# Interface swaps in a minibinder against a MarR-family regulator

The target was a MarR-family DNA-binding transcriptional regulator from Actinomycetes.

Target sequence: MAQNEAPDHSGLAPAEQLFAAIGLLRRHTRRRVGRPWPETPLTGSQVELVRLLRRRPGTSVAEAAAALGLAANTVSTLVRQLTDAGLIERVRDESDRRVARLALTGAARSQVERWRDRRNLEVAAAFDGLSAEDRAAIESAIPALIRLAGALHPDRAEDSDQEVAR

Starting binder sequence: MTEEEVKQKIRELLAPYNFDHYDIDVEAPPGSGSGLTQEQEQLFWKLYMEYPKIFLREFKEAEEAAQ

Predicted starting complex, target first:
């Protein structure tokens, strides 16, 4: 005879299980594949700047400071560090040559793409080793996981727009 | 500082370090950083630049131990 649970907490166990599963996937993938730049350990602030420049190549120092919520002199220090490490470079703005804009170097981008390719191959191989039932379940869940991630997005004009747009 | 003193300083610094923040393909929530304060990040980079071989060895050992 099954014992009941109070229904007002029905979302807590799946949430804990989901984040545990995500953590395991990320940790095990990292252990198999490593980091994009294994010889250059990065601080959190450096990683955030790199992520920004992957999304928006050509971001200026001022734009990066605003986007990351950092003082301009802090961003300038990060730029110097990553430039010295060969991970980013300054490029000139064609419309205003006084503005320095930032991008990953070609070498750094190639290393990220090789790391990404290795990660995708490792995950695909593991995925192919699952049963057909498990593969189908994961594939069908991906769109819902993307929607859940959207609902948790910290910068939120979308929550009110999502309600209206549906 | 002696080599052993440098190693110990790096190990203490890396104790709160979050090795999972390195996933540069996935947008992380704001505030999900390395687990280090800004002052600790400055020390991190200083020690790496001053003692790169020691730092990399200690970093890799800490990463392997962080399970």
């Amino acid at each position: 005879m099954a014992q009941n649970e109070a229904p007002d907490h029905s979302g807590l166990a799946p949430a804990e299980q989901l984040f545990a599963a995500i953590g395991l996937l990320r940790r095990h993938t990292r252990r198999r594949v490593g980091r994009p730049w294994p010889e250059t350990p990065l601080t959190g602030s450096q990683v955030e700047l790199v992520r920004l420049l992957r999304r928006r190549p050509g971001t200026s120092v001022a734009e990066a400071a605003a986007a990351l919520g950092l003082a301009a002199n802090t961003v300038s220090t990060l730029v110097r560090q990553l430039t010295d490490a060969g991970l980013i470079e300054r490029v000139r703005d064609e419309s205003d040559r006084r503005v320095a804009r930032l991008a990953l170097t070609g070498a750094a981008r190639s290393q990220v793409e090789r790391w990404r390719d290795r990660r995708n191959l490792e995950v695909a191989a593991a995925f192919d080793g699952l049963s057909a039932e498990d593969r189908a379940a994961i594939e069908s869940a991906i769109p819902a996981l993307i929607r859940l991630a959207g609902a948790l997005h910290p910068d939120r004009a979308e929550d009110s727009d999502q309600e209206v747009a549906r | 500082m002696t080599e052993e003193e440098v190693k110990q300083k790096i190990r203490e610094l890396l104790a709160p370090y979050n090795f999972d923040h390195y996933d540069i393909d996935v947008e992380a929530p704001p505030g999900s950083g390395s687990g280090l304060t800004q002052e600790q990040e400055q020390l991190f980079w200083k020690l790496y630049m001053e003692y790169p071989k020691i730092f990399l060895r200690e970093f890799k050992e800490a990463e392997e131990a962080a399970q």

All structures and binding outcomes described here were computed, not measured.

## 1. D20E/A28G

Binder loop residue D20 formed a salt bridge with target R30 and a backbone hydrogen bond to target R26, while binder A28 grazed target R51. Relative to the starting design, the predicted outcome was a large loss. No reliable pose emerged, so the contacts offered no explanation, and neither swap was kept.

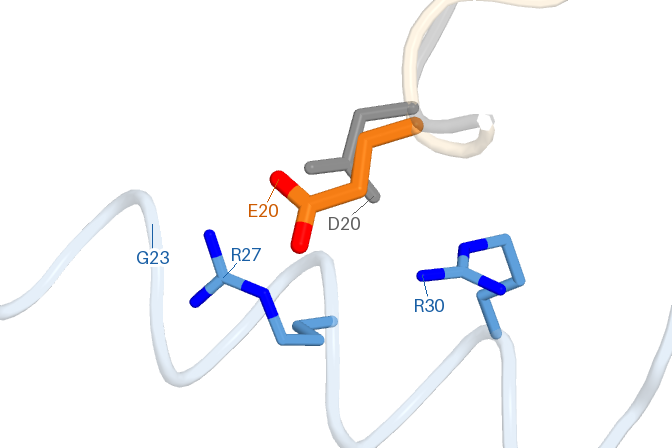
D20E overlaid on the earlier pose near target G23, R27 and R30, with the old side chain gray, the new one orange and target residues blue. The close-ups each come from a single predicted structure, whose polar contacts are dashed; the text follows the consensus of the predictions, so the two can differ.

## 2. E41M/K60Y

E41, in binder helix 2, rested against target T43 and hydrogen-bonded to S45 and the backbone of G44 and S45. Binder K60, in helix 3, brushed target E39. Predicted binding was severely impaired, and the pair was dropped. The complex could not be modelled with confidence. Methionine cannot reproduce a carboxylate's hydrogen bonds, a plausible cause that was not tested alone.

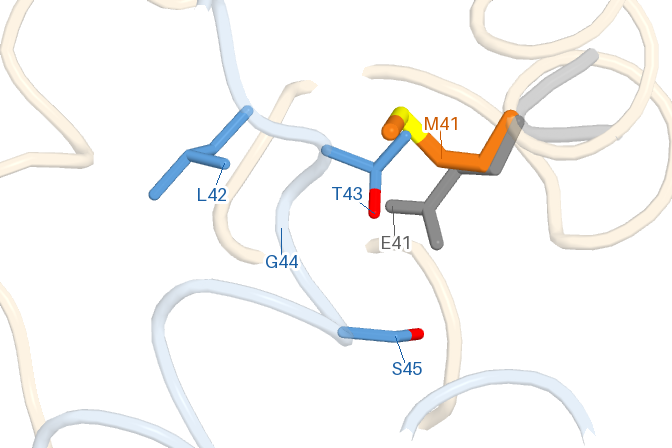
E41M overlaid on the earlier pose beside target L42, T43, G44 and S45.

## 3. D20E/Q38E

The binder was altered at D20, the partner of target R26 and R30, and at Q38 in helix 2, which scarcely reached target T74. Its modelled grip stayed about the same, and the starting design was retained. Binder E20 kept the R30 salt bridge and lay against target R27, while E38 remained peripheral. This tolerance suggested that A28G was the more damaging swap in variant 1.

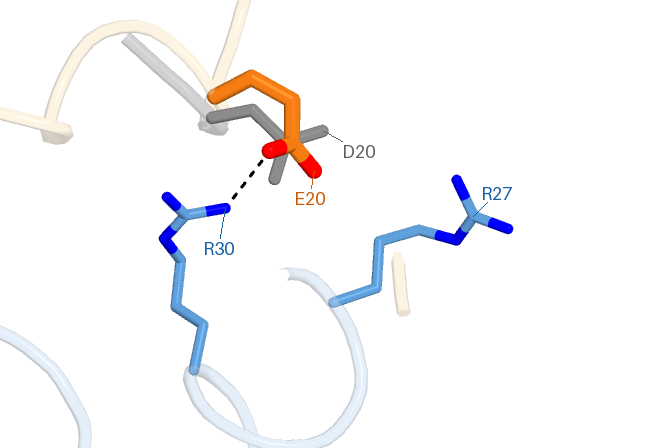
D20E with target R27 and R30.

## 4. E41R/Y48F

Binder E41 hydrogen-bonded to target G44 and S45, while Y48, on the same binder helix, touched target P41 and hydrogen-bonded to the E39 backbone. The swaps gave a far weaker predicted binder and were discarded. No dependable pose was found. Charge reversal at position 41, loss of the tyrosine hydroxyl, or both may have been responsible.

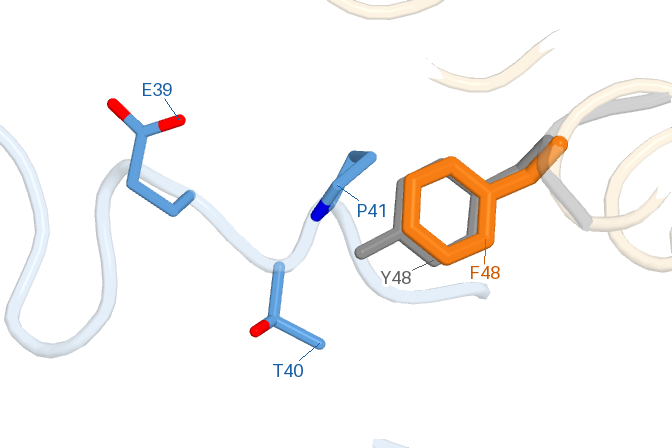
Y48F overlaid on the earlier pose near target E39, T40 and P41.

## 5. D25W

Binder loop residue D25 formed salt bridges with target R54, R116 and R119 and leaned on W115 and R116. With D25W in place, computed binding stayed about level, and aspartate was retained. The tryptophan lay against target R54, V112, W115 and R116, while binder I24 lost its W115 contact. Broader packing apparently offset the missing salt bridges.

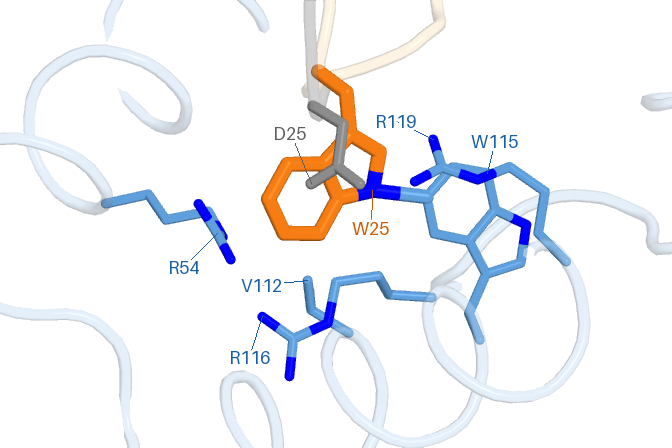
D25W among target R54, V112, W115, R116 and R119.

## 6. H21V

Binder loop residue H21 contacted target G44 and V47, and its backbone hydrogen-bonded to target R51. In the model, H21V appeared to leave the binder better at binding, and this became the best design so far.

Valine kept the V47 contact and the R51 bond. Nearby, binder F19 gained packing against target R30, and binder D20 and D23 against target R26. Binder Y22, D23 and D25 lost their links to target P41, R51 and R54, respectively. A compact nonpolar side chain may have suited V47 and let the loop settle more favorably.

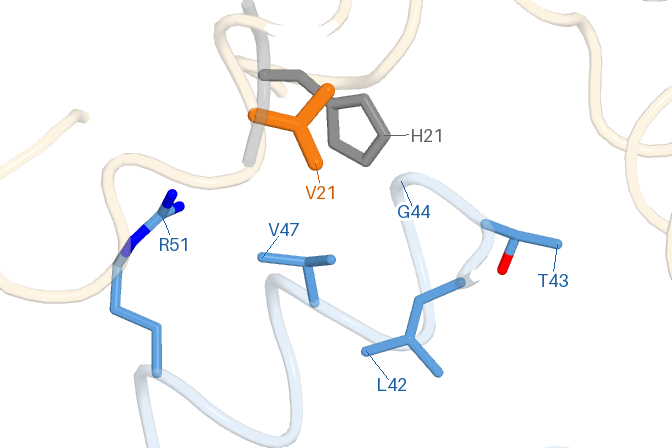
H21V with target L42, T43, G44, V47 and R51.

## 7. E64P

E64, in binder helix 3, made only glancing contact with target R31. Against the best design so far, the predicted result was a large loss, and the swap was rejected. The binder's placement became uncertain. Proline lacks a backbone amide hydrogen and may have distorted the helix beside binder E63, an interface residue.

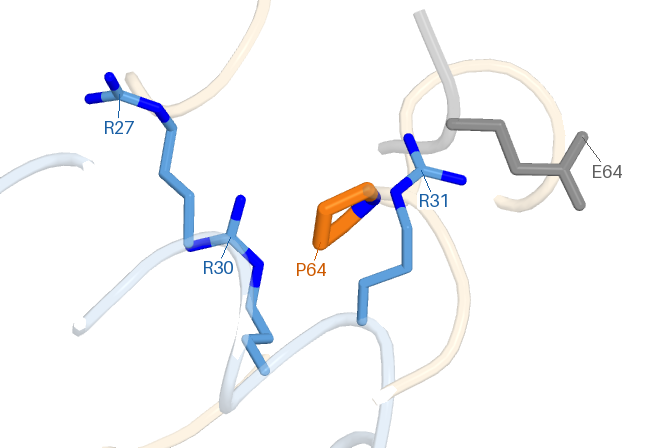
E64P overlaid on the earlier pose near target R27, R30 and R31.

## 8. E41A/Y48V

Binder E41 engaged target T43, G44 and S45 through packing and hydrogen bonds, and binder Y48 rested on target P41. Modelled binding was greatly impaired, so both swaps were set aside. There was no reliable structure to inspect. The shorter side chains probably gave up hydrogen bonds and packing, but their effects could not be separated.

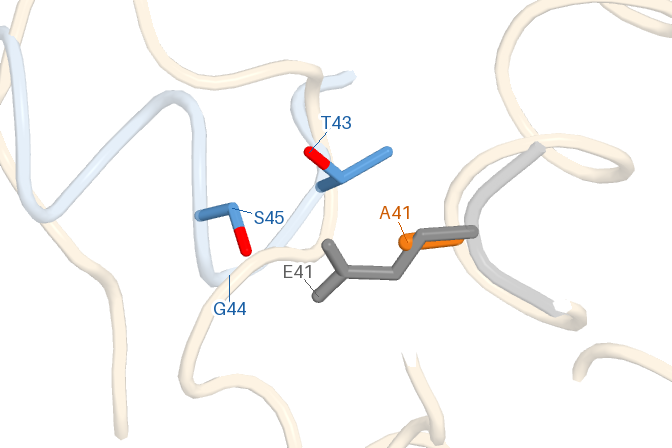
E41A overlaid on the earlier pose beside target T43, G44 and S45.

## 9. W45F

The binder was altered at W45, a helix 2 residue lying against target Q46 and Q81. Its predicted grip loosened sharply, and tryptophan was retained. Phenylalanine reached only Q81, and binder S34 lost a hydrogen bond to the target G44 backbone. The larger indole ring seemed necessary to span both glutamines.

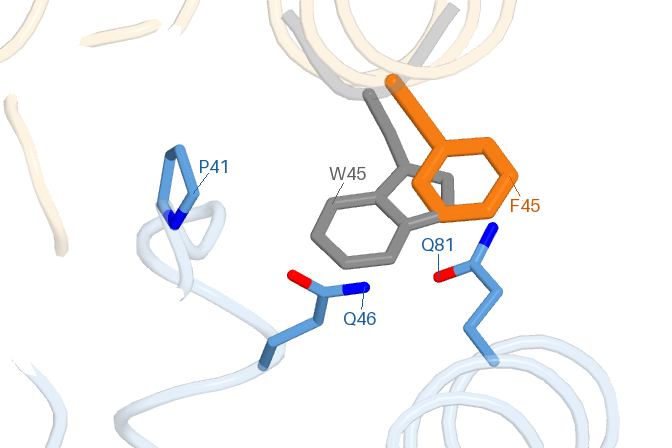
W45F with target P41, Q46 and Q81.

## 10. F55M/Q67W

Binder F55, in helix 3, touched target P41, and the binder's C-terminal Q67 touched target R27 and R31. With these swaps the binder ended up far weaker in the prediction, and neither was adopted. No convincing pose was obtained. Removing an aromatic ring from P41 or crowding the terminus could each have contributed.

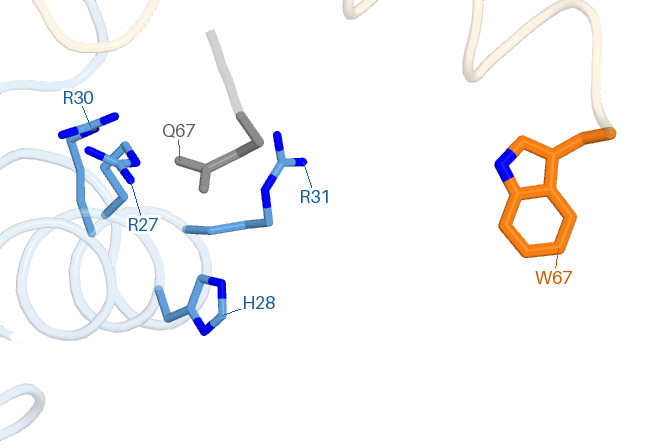
Q67W overlaid on the earlier pose near target R27, H28, R30 and R31.

## 11. F19Y/F59D

Binder loop residue F19 lay against target R30, and F59, in binder helix 3, against target R35 and P41. With both swaps in place, predicted binding fell steeply, and the pair was dropped. The binding mode was unresolved. A charged aspartate would probably replace the ring on P41 poorly, although the added hydroxyl at position 19 may also have mattered.

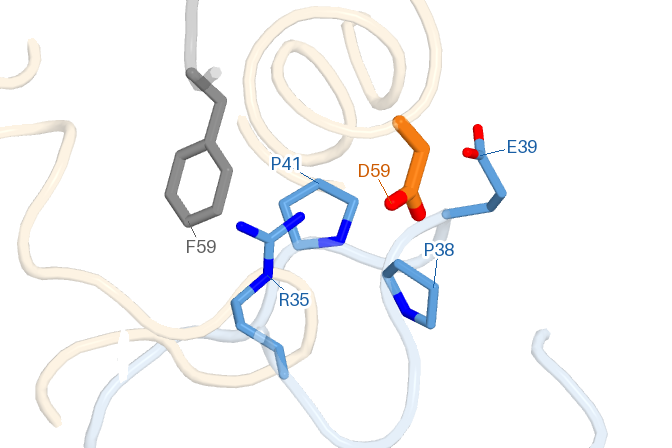
F59D overlaid on the earlier pose near target R35, P38, E39 and P41.

## 12. D23N

Binder loop residue D23 packed against target R26 and formed a salt bridge with it. In the model, D23N left binding no better or worse, and it was not carried forward. Asparagine only skimmed target R26 and R51, and binder D20 lost its packing against R26. The salt bridge from position 23 therefore seemed dispensable.

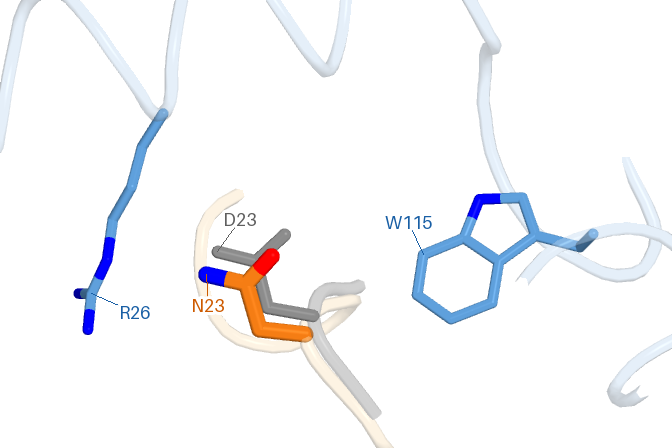
D23N with target R26 and W115.

## 13. Y22D

Binder loop residue Y22 contacted target R35 and L42 and hydrogen-bonded to the L42 backbone. Compared with the best design so far, the computed outcome was a loss, so tyrosine stayed.

Aspartate formed a salt bridge with R35 but no longer reached L42. Binder F19 traded packing on target R30 for backbone hydrogen bonds to R30 and R35, and binder V21 lost its bond to target R51. The new polar contacts apparently could not replace the tyrosine's hold on L42.

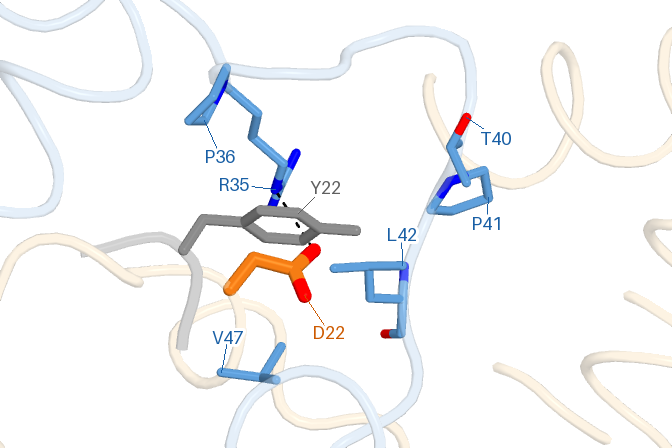
Y22D among target R35, P36, T40, P41, L42 and V47.

## 14. G31K/Y48V

The backbone of binder loop residue G31 hydrogen-bonded to target E48, and binder Y48 sat on target P41. Predicted binding was heavily impaired, and neither swap was kept. The model could not place the binder reliably. Lysine may have restricted the glycine-rich loop, or valine may have fallen short of P41.

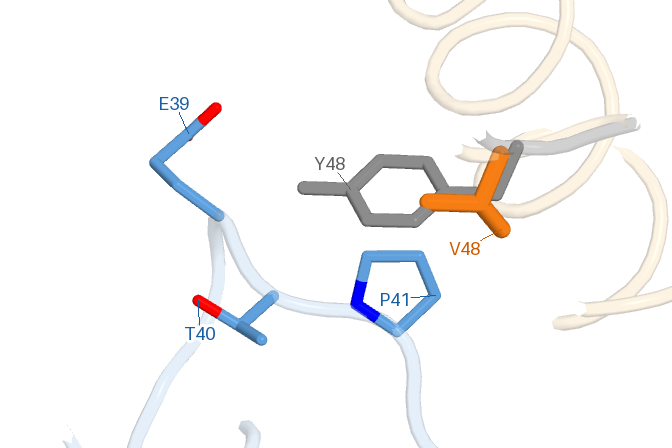
Y48V overlaid on the earlier pose near target E39, T40 and P41.

## 15. I24L/M49Q

The binder was altered at loop residue I24, which touched target P36, W37, V112 and W115, and at M49 in helix 2, which had no consistent target contact. Its predicted grip tightened, and both swaps joined H21V in the best design so far.

Leucine retained the W37 and V112 contacts and added a backbone hydrogen bond to target R54. Binder D20 and D25 gained salt bridges with target R26 and R54, respectively, and binder Y22 reached target V47. Losses included the bond from binder G31 to target E48. Leucine's different branching may have reseated the loop, but an indirect contribution from M49Q could not be excluded.

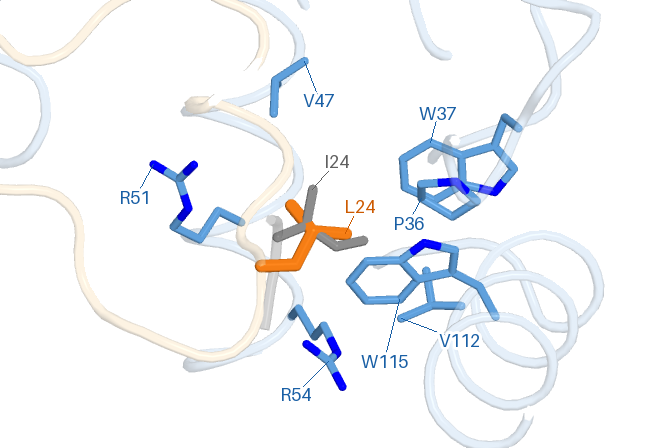
I24L among target P36, W37, R54, V112 and W115.

## 16. G33A

Binder loop residue G33 made a backbone hydrogen bond to target E48. Swapping in alanine gave a weaker predicted binder, and glycine was retained. A33 made no lasting contact with the target. The added methyl group may have disfavored the backbone conformation needed for that bond.

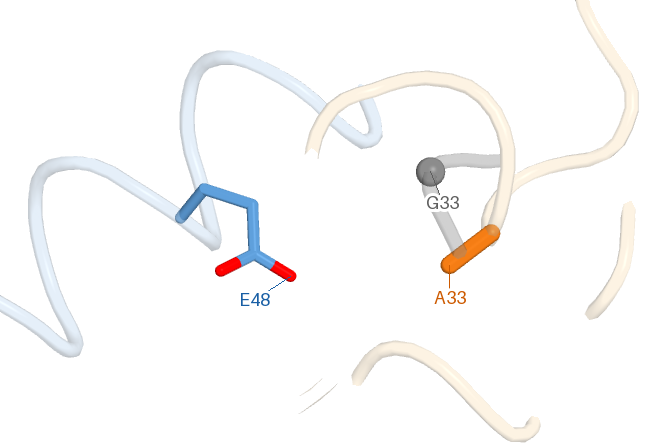
G33A with target E48.

## 17. Y22N/L56S

Binder Y22 contacted target R35, L42 and V47, and L56, in binder helix 3, contacted target E39 and P41. With these swaps, computed binding fell sharply, and both were rejected. No trustworthy pose remained. Small polar residues probably left nonpolar target surface uncovered, consistent with Y22D, though neither swap was isolated.

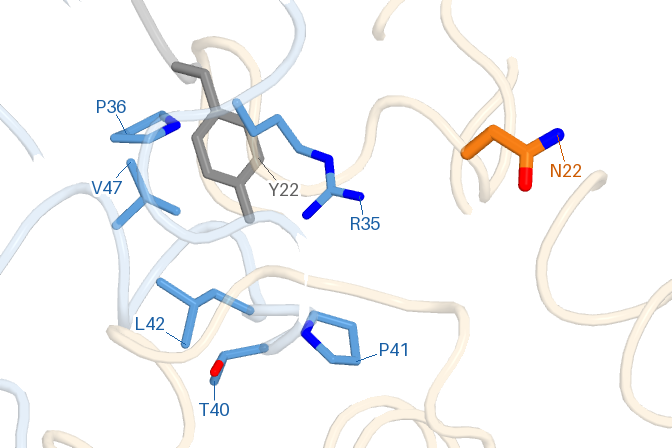
Y22N overlaid on the earlier pose near target R35, P41, L42 and V47.

## 18. E63R

E63, in binder helix 3, lay against target R35 and formed a salt bridge with it. In the model, E63R appeared to leave the binder far worse at binding, and it was discarded. The pose shifted, with the new arginine contacting target P38 and pairing with target E39. Binder F19, D20 and Y22 lost interactions with target R30, R26 and V47, respectively, while D20 paired with R35. Repulsion between the new arginine and R35 plausibly drove the rearrangement.

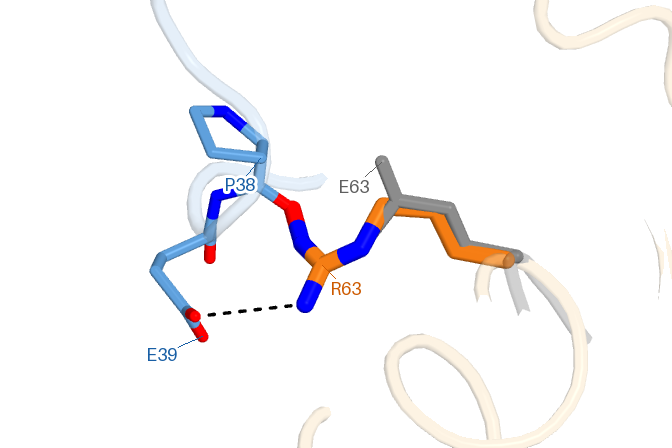
E63R near target P38 and E39, with the old binder overlaid on the new pose.

## Final design and target preferences

The best design overall was variant 15, carrying H21V/I24L/M49Q. It had a confidently modelled interface and was predicted to bind far better than the starting design.

Final binder sequence: MTEEEVKQKIRELLAPYNFDVYDLDVEAPPGSGSGLTQEQEQLFWKLYQEYPKIFLREFKEAEEAAQ

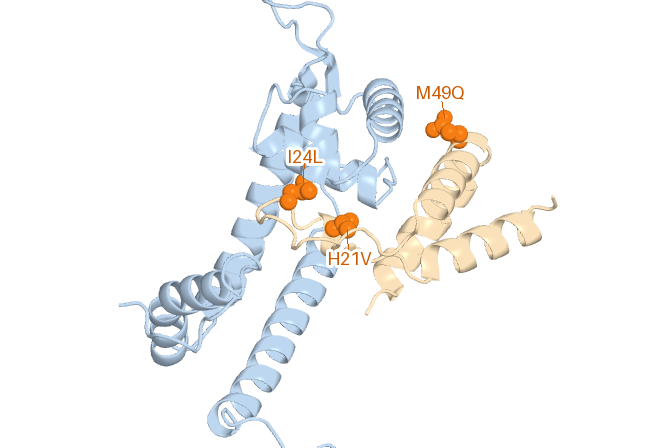
The whole final complex, with the target pale blue, the binder pale orange and side chains that differ from the start as orange spheres.

The predictions favored a binder loop that combined acidic and nonpolar side chains. Binder D20, D23 and D25 faced target arginines, V21 and Y22 covered target V47, Y22 also held target L42, and L24 met target W37 and V112. Both improved variants included an aliphatic replacement in this loop. Individual loop charges seemed less critical, since D23N and D25W were each tolerated.

On the binder helices, the predictions favored glutamate at 41 for hydrogen bonds to target G44 and S45, tryptophan at 45 across target Q46 and Q81, and an acid at 63 opposite target R35. Bulky binder residues F44, Y48, F55, L56 and F59 surrounded target P41. The evidence for E41 and this cluster came only from paired swaps, and F44 was never varied.

The models disfavored shrinking W45, placing small polar residues at binder position 22, reversing the charge at 63, introducing proline at 64 and adding even a methyl group to G33. Paired swaps that removed E41 or trimmed the side chains around target P41 also consistently weakened predicted binding.